Recognition of a gamma-glutamylcyclotransferase by an antibody Fv

The target is a gamma-glutamylcyclotransferase from a Pseudobdellovibrionaceae bacterium, possibly one domain of the protein: MKNYIIGYGSLINTESQNITGQTLSSQPVFLQGYSRSWSVIYDDLQFCALGVYQNKSSQINVVLFEVENMQVFDQREHGYTRVELDRNLLTVWNQNEKIPATGKIWIYLPYEEKFGKPSEKHFIWQSYIDVILMGCLSVDDKFAQEFMKTTTGYRPEFLKEDRRDSAYLKALKTYNPETVDQILAGARQD

The starting binder is an antibody Fv: VH: EVQLLESGGGVVQPGGSLRLSCAASGFSLSTLANNWVRQAPGRGLEWVSAISNSGDKTYYADSVKGRFTISRDNSKNTLYLQMNSLRAEDTAVYYCAKDDVVFFLSRAVSYIAYWGQGTLVTVSS VL: DIVMTQSPLSLPVTPGEPASISCRSSQSLLDSRGDILLDWYLQKPGQSPQLLIYLASIRDSGVPDRFSGSGSGTDFTLKISRVEAEDVGVYYCMQRVQTPYTFGQGTRLEIK

The site combines an aromatic set of target residues (Tyr42, Phe47, Tyr80, Trp125, Tyr128 and Tyr168), the stretch from Tyr8 to Leu11, and charged residues such as Asp44, Arg76 and Asp165. Antibody residues are marked HC or LC, for heavy or light chain, and numbered sequentially along each; unmarked residues belong to the target. All structures and outcomes here are computed predictions, and none is a laboratory measurement. Each mutant is compared with the parent sequence, the best design up to that point. At the outset this is the starting Fv, which has no reliably modelled position on the target.

Phenylalanine in place of HC Leu105, in CDR-H3, is predicted to be harmless but no improvement. The mutant does take up a defined position, with the ring against Leu11, Glu77 and Tyr108 and its backbone hydrogen-bonded to Ser10. These contacts bring no overall advantage, and the leucine stays.

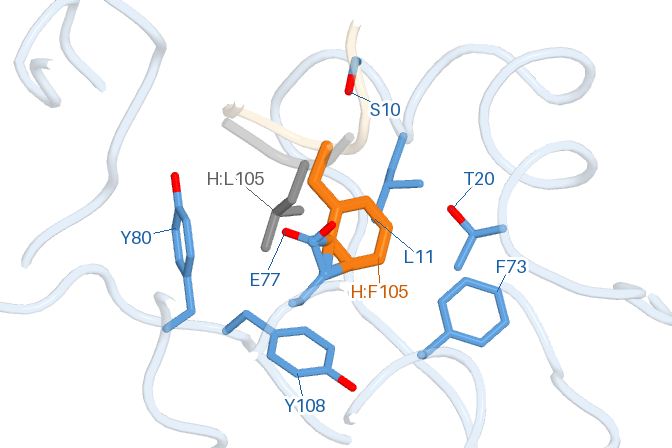
Phenylalanine in place of HC Leu105 near Ser10, Leu11, Glu77 and Tyr108, with the old side chain gray, the new one orange and target residues blue. Each close-up shows one of several predicted models, with close polar atoms joined by dashes; the text counts only contacts that most of the models share.

With valine in place of HC Ser30, in CDR-H1, the modelled interaction is essentially unchanged. A small hydroxyl side chain becomes a branched hydrocarbon, but neither version docks convincingly, so there are no contacts to compare. The serine is kept.

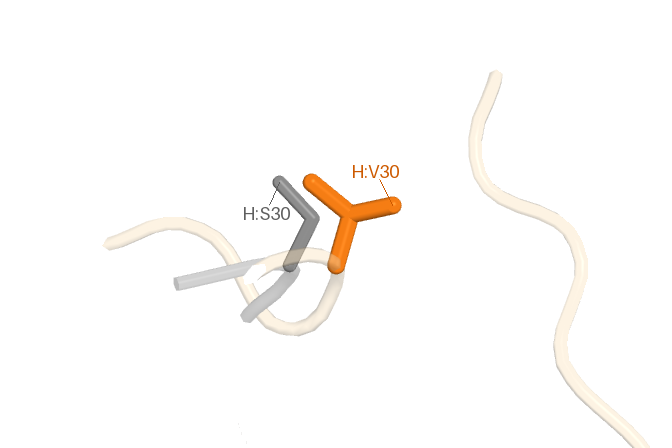
Valine in place of HC Ser30, with no target residue close enough to be drawn.

Leucine in place of HC Phe103, in CDR-H3, makes the modelled interaction weaker. Both residues are hydrophobic, so the size or flatness of the ring may matter, although with both poses uncertain no contact accounts for the loss. The mutation is dropped.

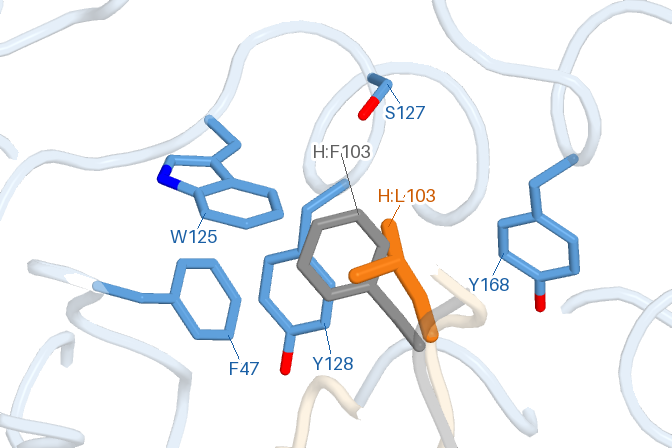
Leucine in place of HC Phe103, beside Phe47, Trp125, Tyr128 and Tyr168.

Asparagine in place of LC Asp60, in CDR-L2, makes no appreciable difference to the prediction. It removes a negative charge while preserving shape, and the Fv still finds no settled position. The parent sequence stands.

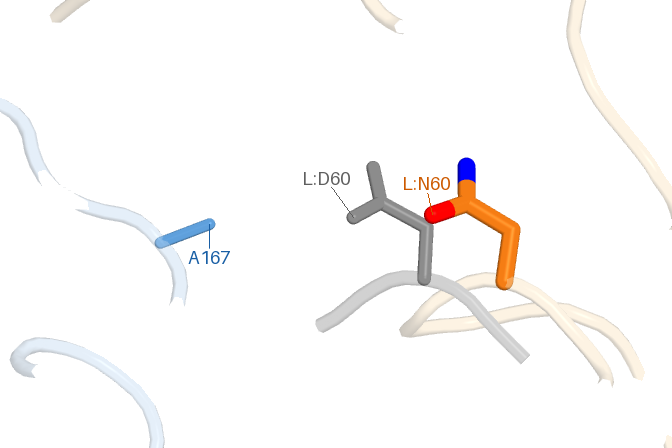
Asparagine in place of LC Asp60, shown with Ala167.

Histidine in place of HC Arg107, in CDR-H3, is predicted to be helpful. Where the arginine version has no dependable pose, the histidine lies against Tyr42. A compact, largely neutral ring plausibly suits this aromatic surface better than a long cation does, particularly with Arg76 nearby. This mutant becomes the parent sequence.

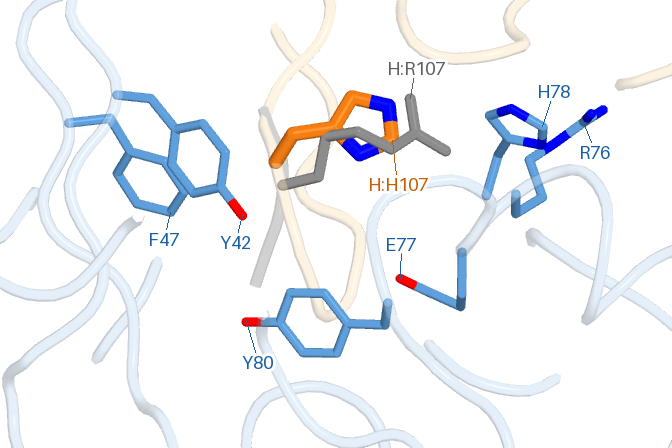
Histidine in place of HC Arg107, among Tyr42, Phe47, Arg76 and Tyr80.

The modelled interaction gets stronger again with serine in place of HC Asp100, also in CDR-H3. The aspartate rests on Ala167 and hydrogen-bonds to its backbone; the serine bonds to the backbone of both Ala167 and Asp165. Elsewhere, HC Lys98 gains a salt bridge to Asp165, and the backbone of HC Leu105 bonds to Tyr80. Removing a carboxylate near Asp165 probably relieves repulsion and frees the lysine to pair with the target. The serine is carried forward.

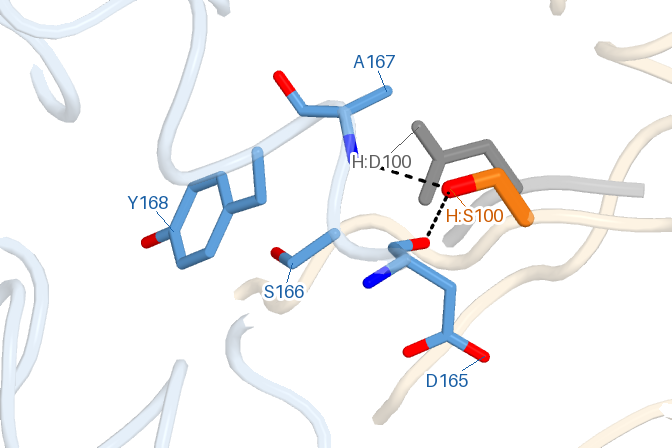
Serine in place of HC Asp100, next to Asp165, Ser166, Ala167 and Tyr168.

Tyrosine in place of HC Phe103 is predicted to be very harmful. In the parent sequence the phenyl ring nestles among Phe47, Trp125, Tyr128 and Tyr168, and its backbone bonds to Tyr168. With one added hydroxyl, the Fv loses its defined pose. Together with the leucine result, this suggests a closely fitted pocket that favors a flat ring and has little room for a polar tip. Phenylalanine remains.

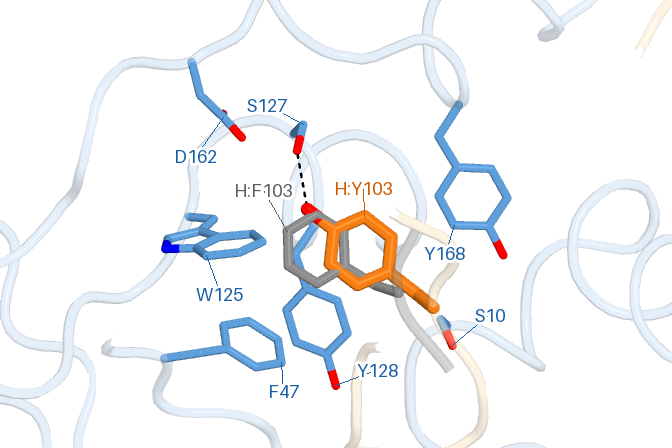
Tyrosine in place of HC Phe103, surrounded by Phe47, Trp125, Tyr128 and Tyr168.

Lysine in place of HC Tyr111, together with aspartate in place of HC Tyr114, makes the modelled interaction far weaker. In the parent CDR-H3, HC Tyr111 only grazes Ala167, while HC Tyr114 hydrogen-bonds to the backbone of Asp165. The mutant has no credible pose. A new carboxylate near Asp165 could be repelled, and the rings may support the loop, but the two effects cannot be separated. Both tyrosines stay.

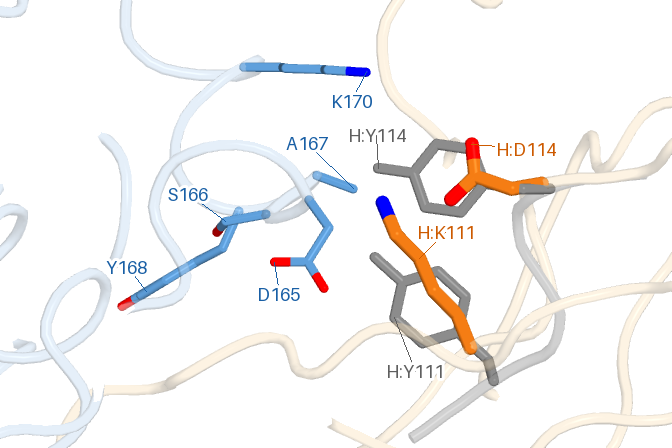
Lysine in place of HC Tyr111 and aspartate in place of HC Tyr114, laid onto the earlier design's pose near Asp165, Ala167 and Lys170.

Tyrosine in place of LC Arg33, in CDR-L1, is predicted to be harmless. The arginine's salt bridge to Asp44 gives way to glancing contacts with Tyr42, Asp44, Gln75 and His78. The ion pair thus seems dispensable, as solvent-exposed ones often are, but with nothing gained the arginine is retained.

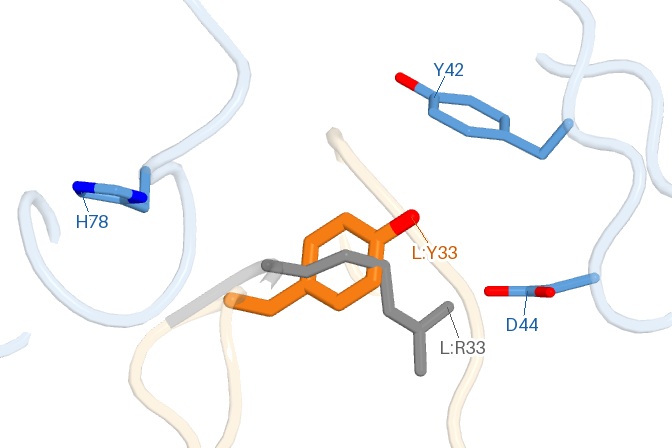
Tyrosine in place of LC Arg33, near Tyr42, Asp44 and His78.

Leucine in place of HC Asn53, in CDR-H2, strengthens the modelled interaction. The asparagine scarcely reaches Gln46, whereas the leucine packs against both Gln46 and Trp125. Covering part of the indole with hydrocarbon is a likely source of the gain. CDR-H3 also adjusts: HC His107 gains a hydrogen bond to the Arg76 backbone, and HC Leu105 loses its bond to Tyr80. The leucine joins the parent sequence.

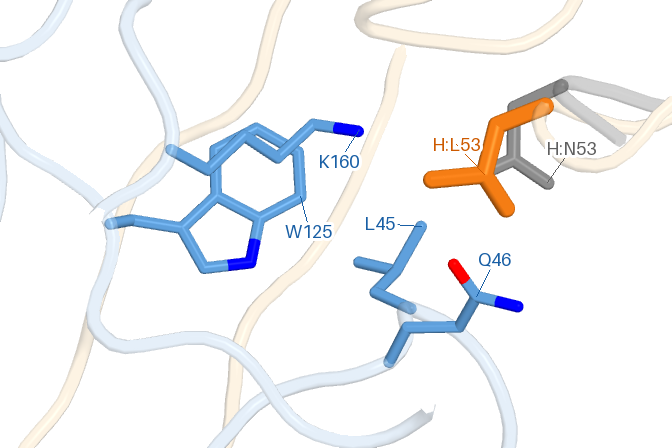
Leucine in place of HC Asn53, beside Leu45, Gln46, Trp125 and Lys160.

Combining isoleucine in place of HC Phe103 with tyrosine in place of HC His107 is predicted to do severe harm. The parent's phenylalanine fills the aromatic pocket, and its histidine leans on Arg76 and bonds to that residue's backbone; the mutant cannot be placed with any confidence. Earlier results at HC position 103 make the isoleucine a suspect, but the tyrosine is not tested alone. Neither is kept.

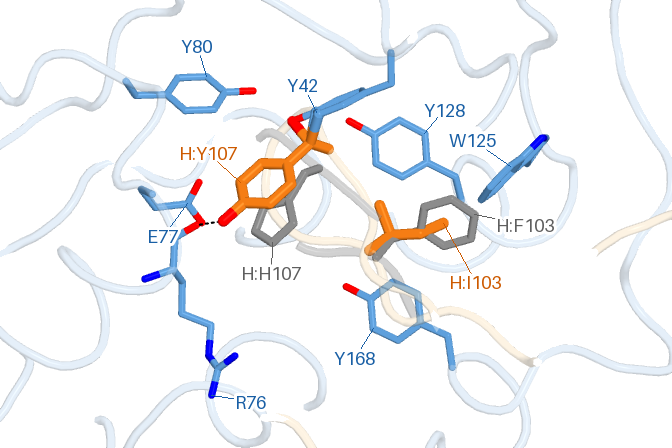
Isoleucine in place of HC Phe103 and tyrosine in place of HC His107, with Tyr42, Arg76, Tyr80, Trp125, Tyr128 and Tyr168.

The modelled interaction gets much weaker with lysine in place of HC Ser110, in CDR-H3. The serine just brushes Leu45, and the lysine packs against it, so the contacts alone do not explain the loss. A long, charged side chain may be costly beside a hydrophobic residue, or may disturb the loop. The mutant is set aside.

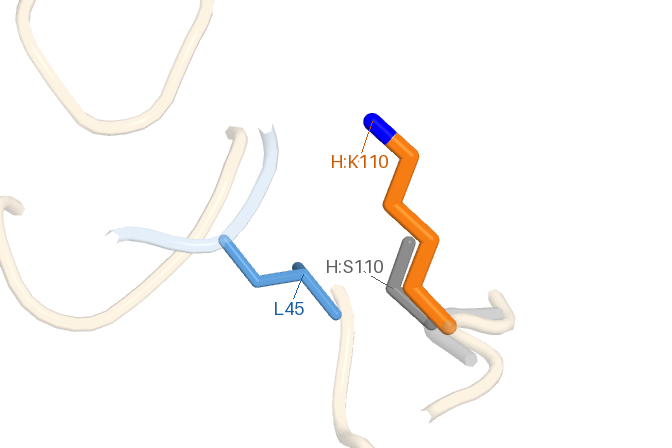
Lysine in place of HC Ser110, next to Leu45.

Tryptophan in place of HC Thr31, in CDR-H1, is also predicted to be very harmful. The threonine hydrogen-bonds to Asp165; the tryptophan instead lies on Lys160 and bonds to it through its backbone. HC His107 gains contact with Tyr42, but HC Phe104 leaves Ile19 and LC Asp35 loses a salt bridge to Arg76. The bulky indole appears to shift the Fv as well as costing a well-matched hydrogen bond, and the threonine stays.

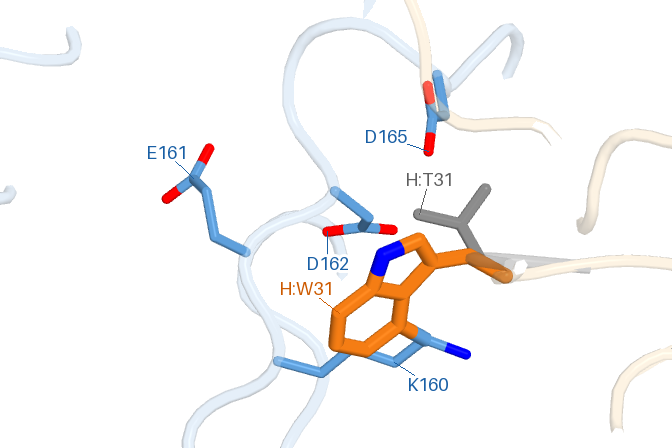
Tryptophan in place of HC Thr31, near Lys160, Glu161, Asp162 and Asp165.

Asparagine in place of HC Ser110 leaves the modelled interaction about where it was. It packs on Leu45 more fully than serine does, and the backbone of HC Phe104 gains a bond to Ser10. Since lysine also packs on Leu45, its penalty probably comes from length or charge, which this shorter, neutral residue avoids. The parent sequence keeps serine.

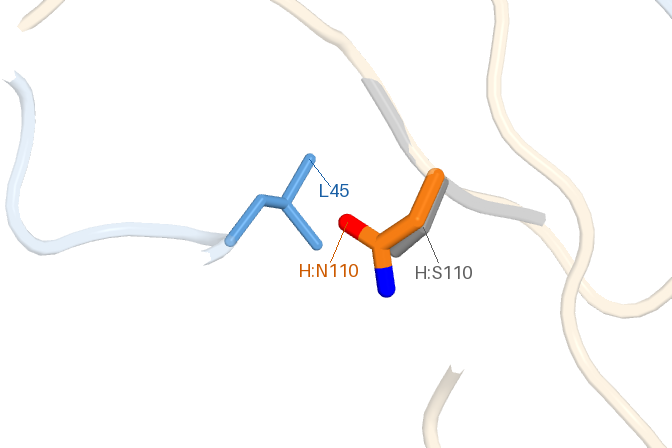
Asparagine in place of HC Ser110, next to Leu45.

With aspartate in place of HC Leu105 and serine in place of LC Asp31, the modelled interaction gets stronger. The leucine packs among Tyr8, Leu11, Glu77, Tyr80 and Tyr108. The aspartate instead hydrogen-bonds to the backbone of Tyr8, Gly9, Ser10 and Leu11, while its own backbone bonds to Ser10 and Tyr128. Consecutive backbone NH groups can cradle a carboxylate, which would explain how a charge is accommodated here. HC His107 gains contact with Tyr42, although the HC Ser100 bond to Asp165, the HC Phe104 contact with Ile19 and the LC Asp35 salt bridge to Arg76 are lost. LC position 31, in CDR-L1, makes no lasting contact in either form. The structure points to the new aspartate, but neither mutation is tested alone, and both are carried forward.

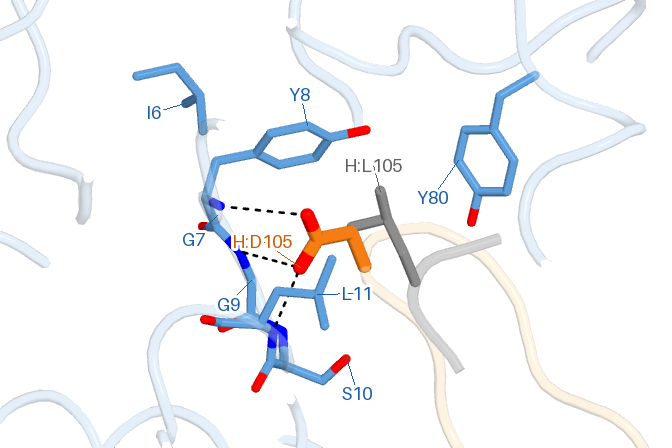
Aspartate in place of HC Leu105, beside Tyr8, Gly9, Ser10 and Leu11.

Histidine in place of HC Ser54, in CDR-H2, is predicted to be harmful. The serine hardly meets Gln46, while the histidine packs on it and forms a hydrogen bond. However, HC Thr31 loses a backbone bond to Lys160, and HC Asp105 loses its bond to Leu11. A local gain seems to be paid for by poorer seating elsewhere, so the serine remains.

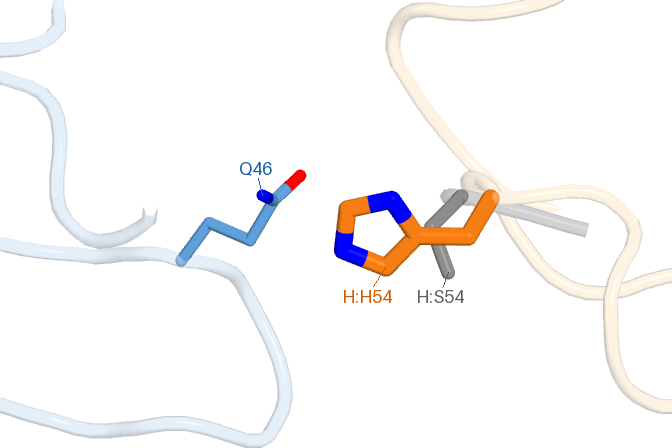
Histidine in place of HC Ser54, next to Gln46.

Tyrosine in place of both HC Ser100 and HC Asp105 leaves the modelled interaction far weaker. HC Tyr100 packs on Asp165, which the serine by now only skims. HC Tyr105 bonds to the Ile6 backbone and packs on Tyr8, Leu11, Glu77 and Tyr108, giving up the aspartate's backbone network. HC Thr31, HC Lys98 and HC Val101 gain contacts, but HC Val102 leaves Tyr168 and LC Ile58 leaves Ile19. Losing the carboxylate is a plausible cause, though bulk at HC position 100 may contribute. Both mutations are discarded.

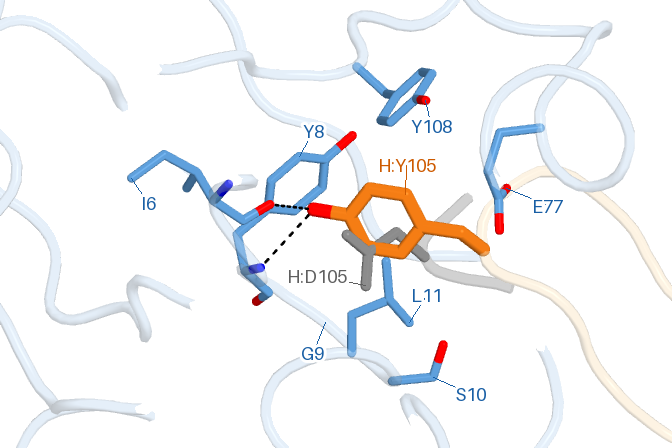
Tyrosine in place of HC Asp105, among Ile6, Tyr8, Leu11, Glu77 and Tyr108.

The best design overall carries HC Leu53, HC Ser100, HC Asp105, HC His107 and LC Ser31. It is predicted to interact far more strongly than the starting Fv, with moderate confidence in the modelled interface.

Its sequence is: VH: EVQLLESGGGVVQPGGSLRLSCAASGFSLSTLANNWVRQAPGRGLEWVSAISLSGDKTYYADSVKGRFTISRDNSKNTLYLQMNSLRAEDTAVYYCAKDSVVFFDSHAVSYIAYWGQGTLVTVSS VL: DIVMTQSPLSLPVTPGEPASISCRSSQSLLSSRGDILLDWYLQKPGQSPQLLIYLASIRDSGVPDRFSGSGSGTDFTLKISRVEAEDVGVYYCMQRVQTPYTFGQGTRLEIK

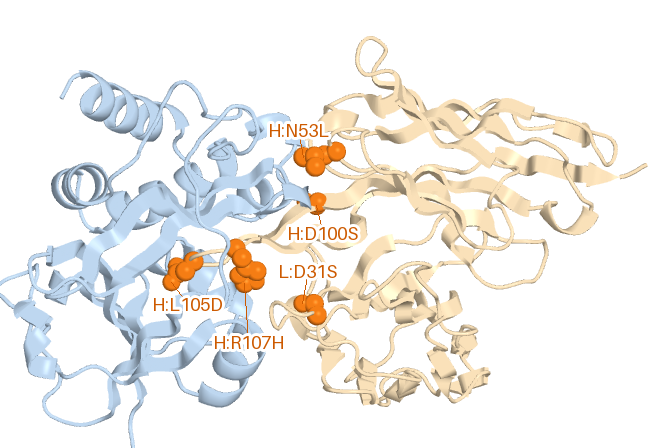
The final complex, with the target pale blue, the binder pale orange and side chains that differ from the start as orange spheres.

Against this target, the predictions favor an interface carried by CDR-H3. HC position 103 calls for phenylalanine, enclosed by Phe47, Trp125, Tyr128 and Tyr168. HC position 105 appears best served by a short carboxylate facing the backbone from Tyr8 to Leu11, though that evidence comes from paired mutations. HC Ser106 hydrogen-bonds to Tyr8, and histidine suits HC position 107, against Tyr42 and Tyr80. Around this core, the models prefer a hydrophobic residue at HC position 53 to cover Leu45 and Trp125, and small hydroxyl residues at HC positions 31 and 100 near Asp165. The light chain adds peripheral contacts with Ile19, Tyr42 and His78.

The predictions disfavor aliphatic or hydroxylated replacements for HC Phe103, a negative charge beside Asp165, lysine at HC position 110, and exchanging HC Tyr111 and HC Tyr114 together for charged residues. They also disfavor large rings at HC positions 31 and 54, where new local contacts come at the expense of contacts elsewhere in the site.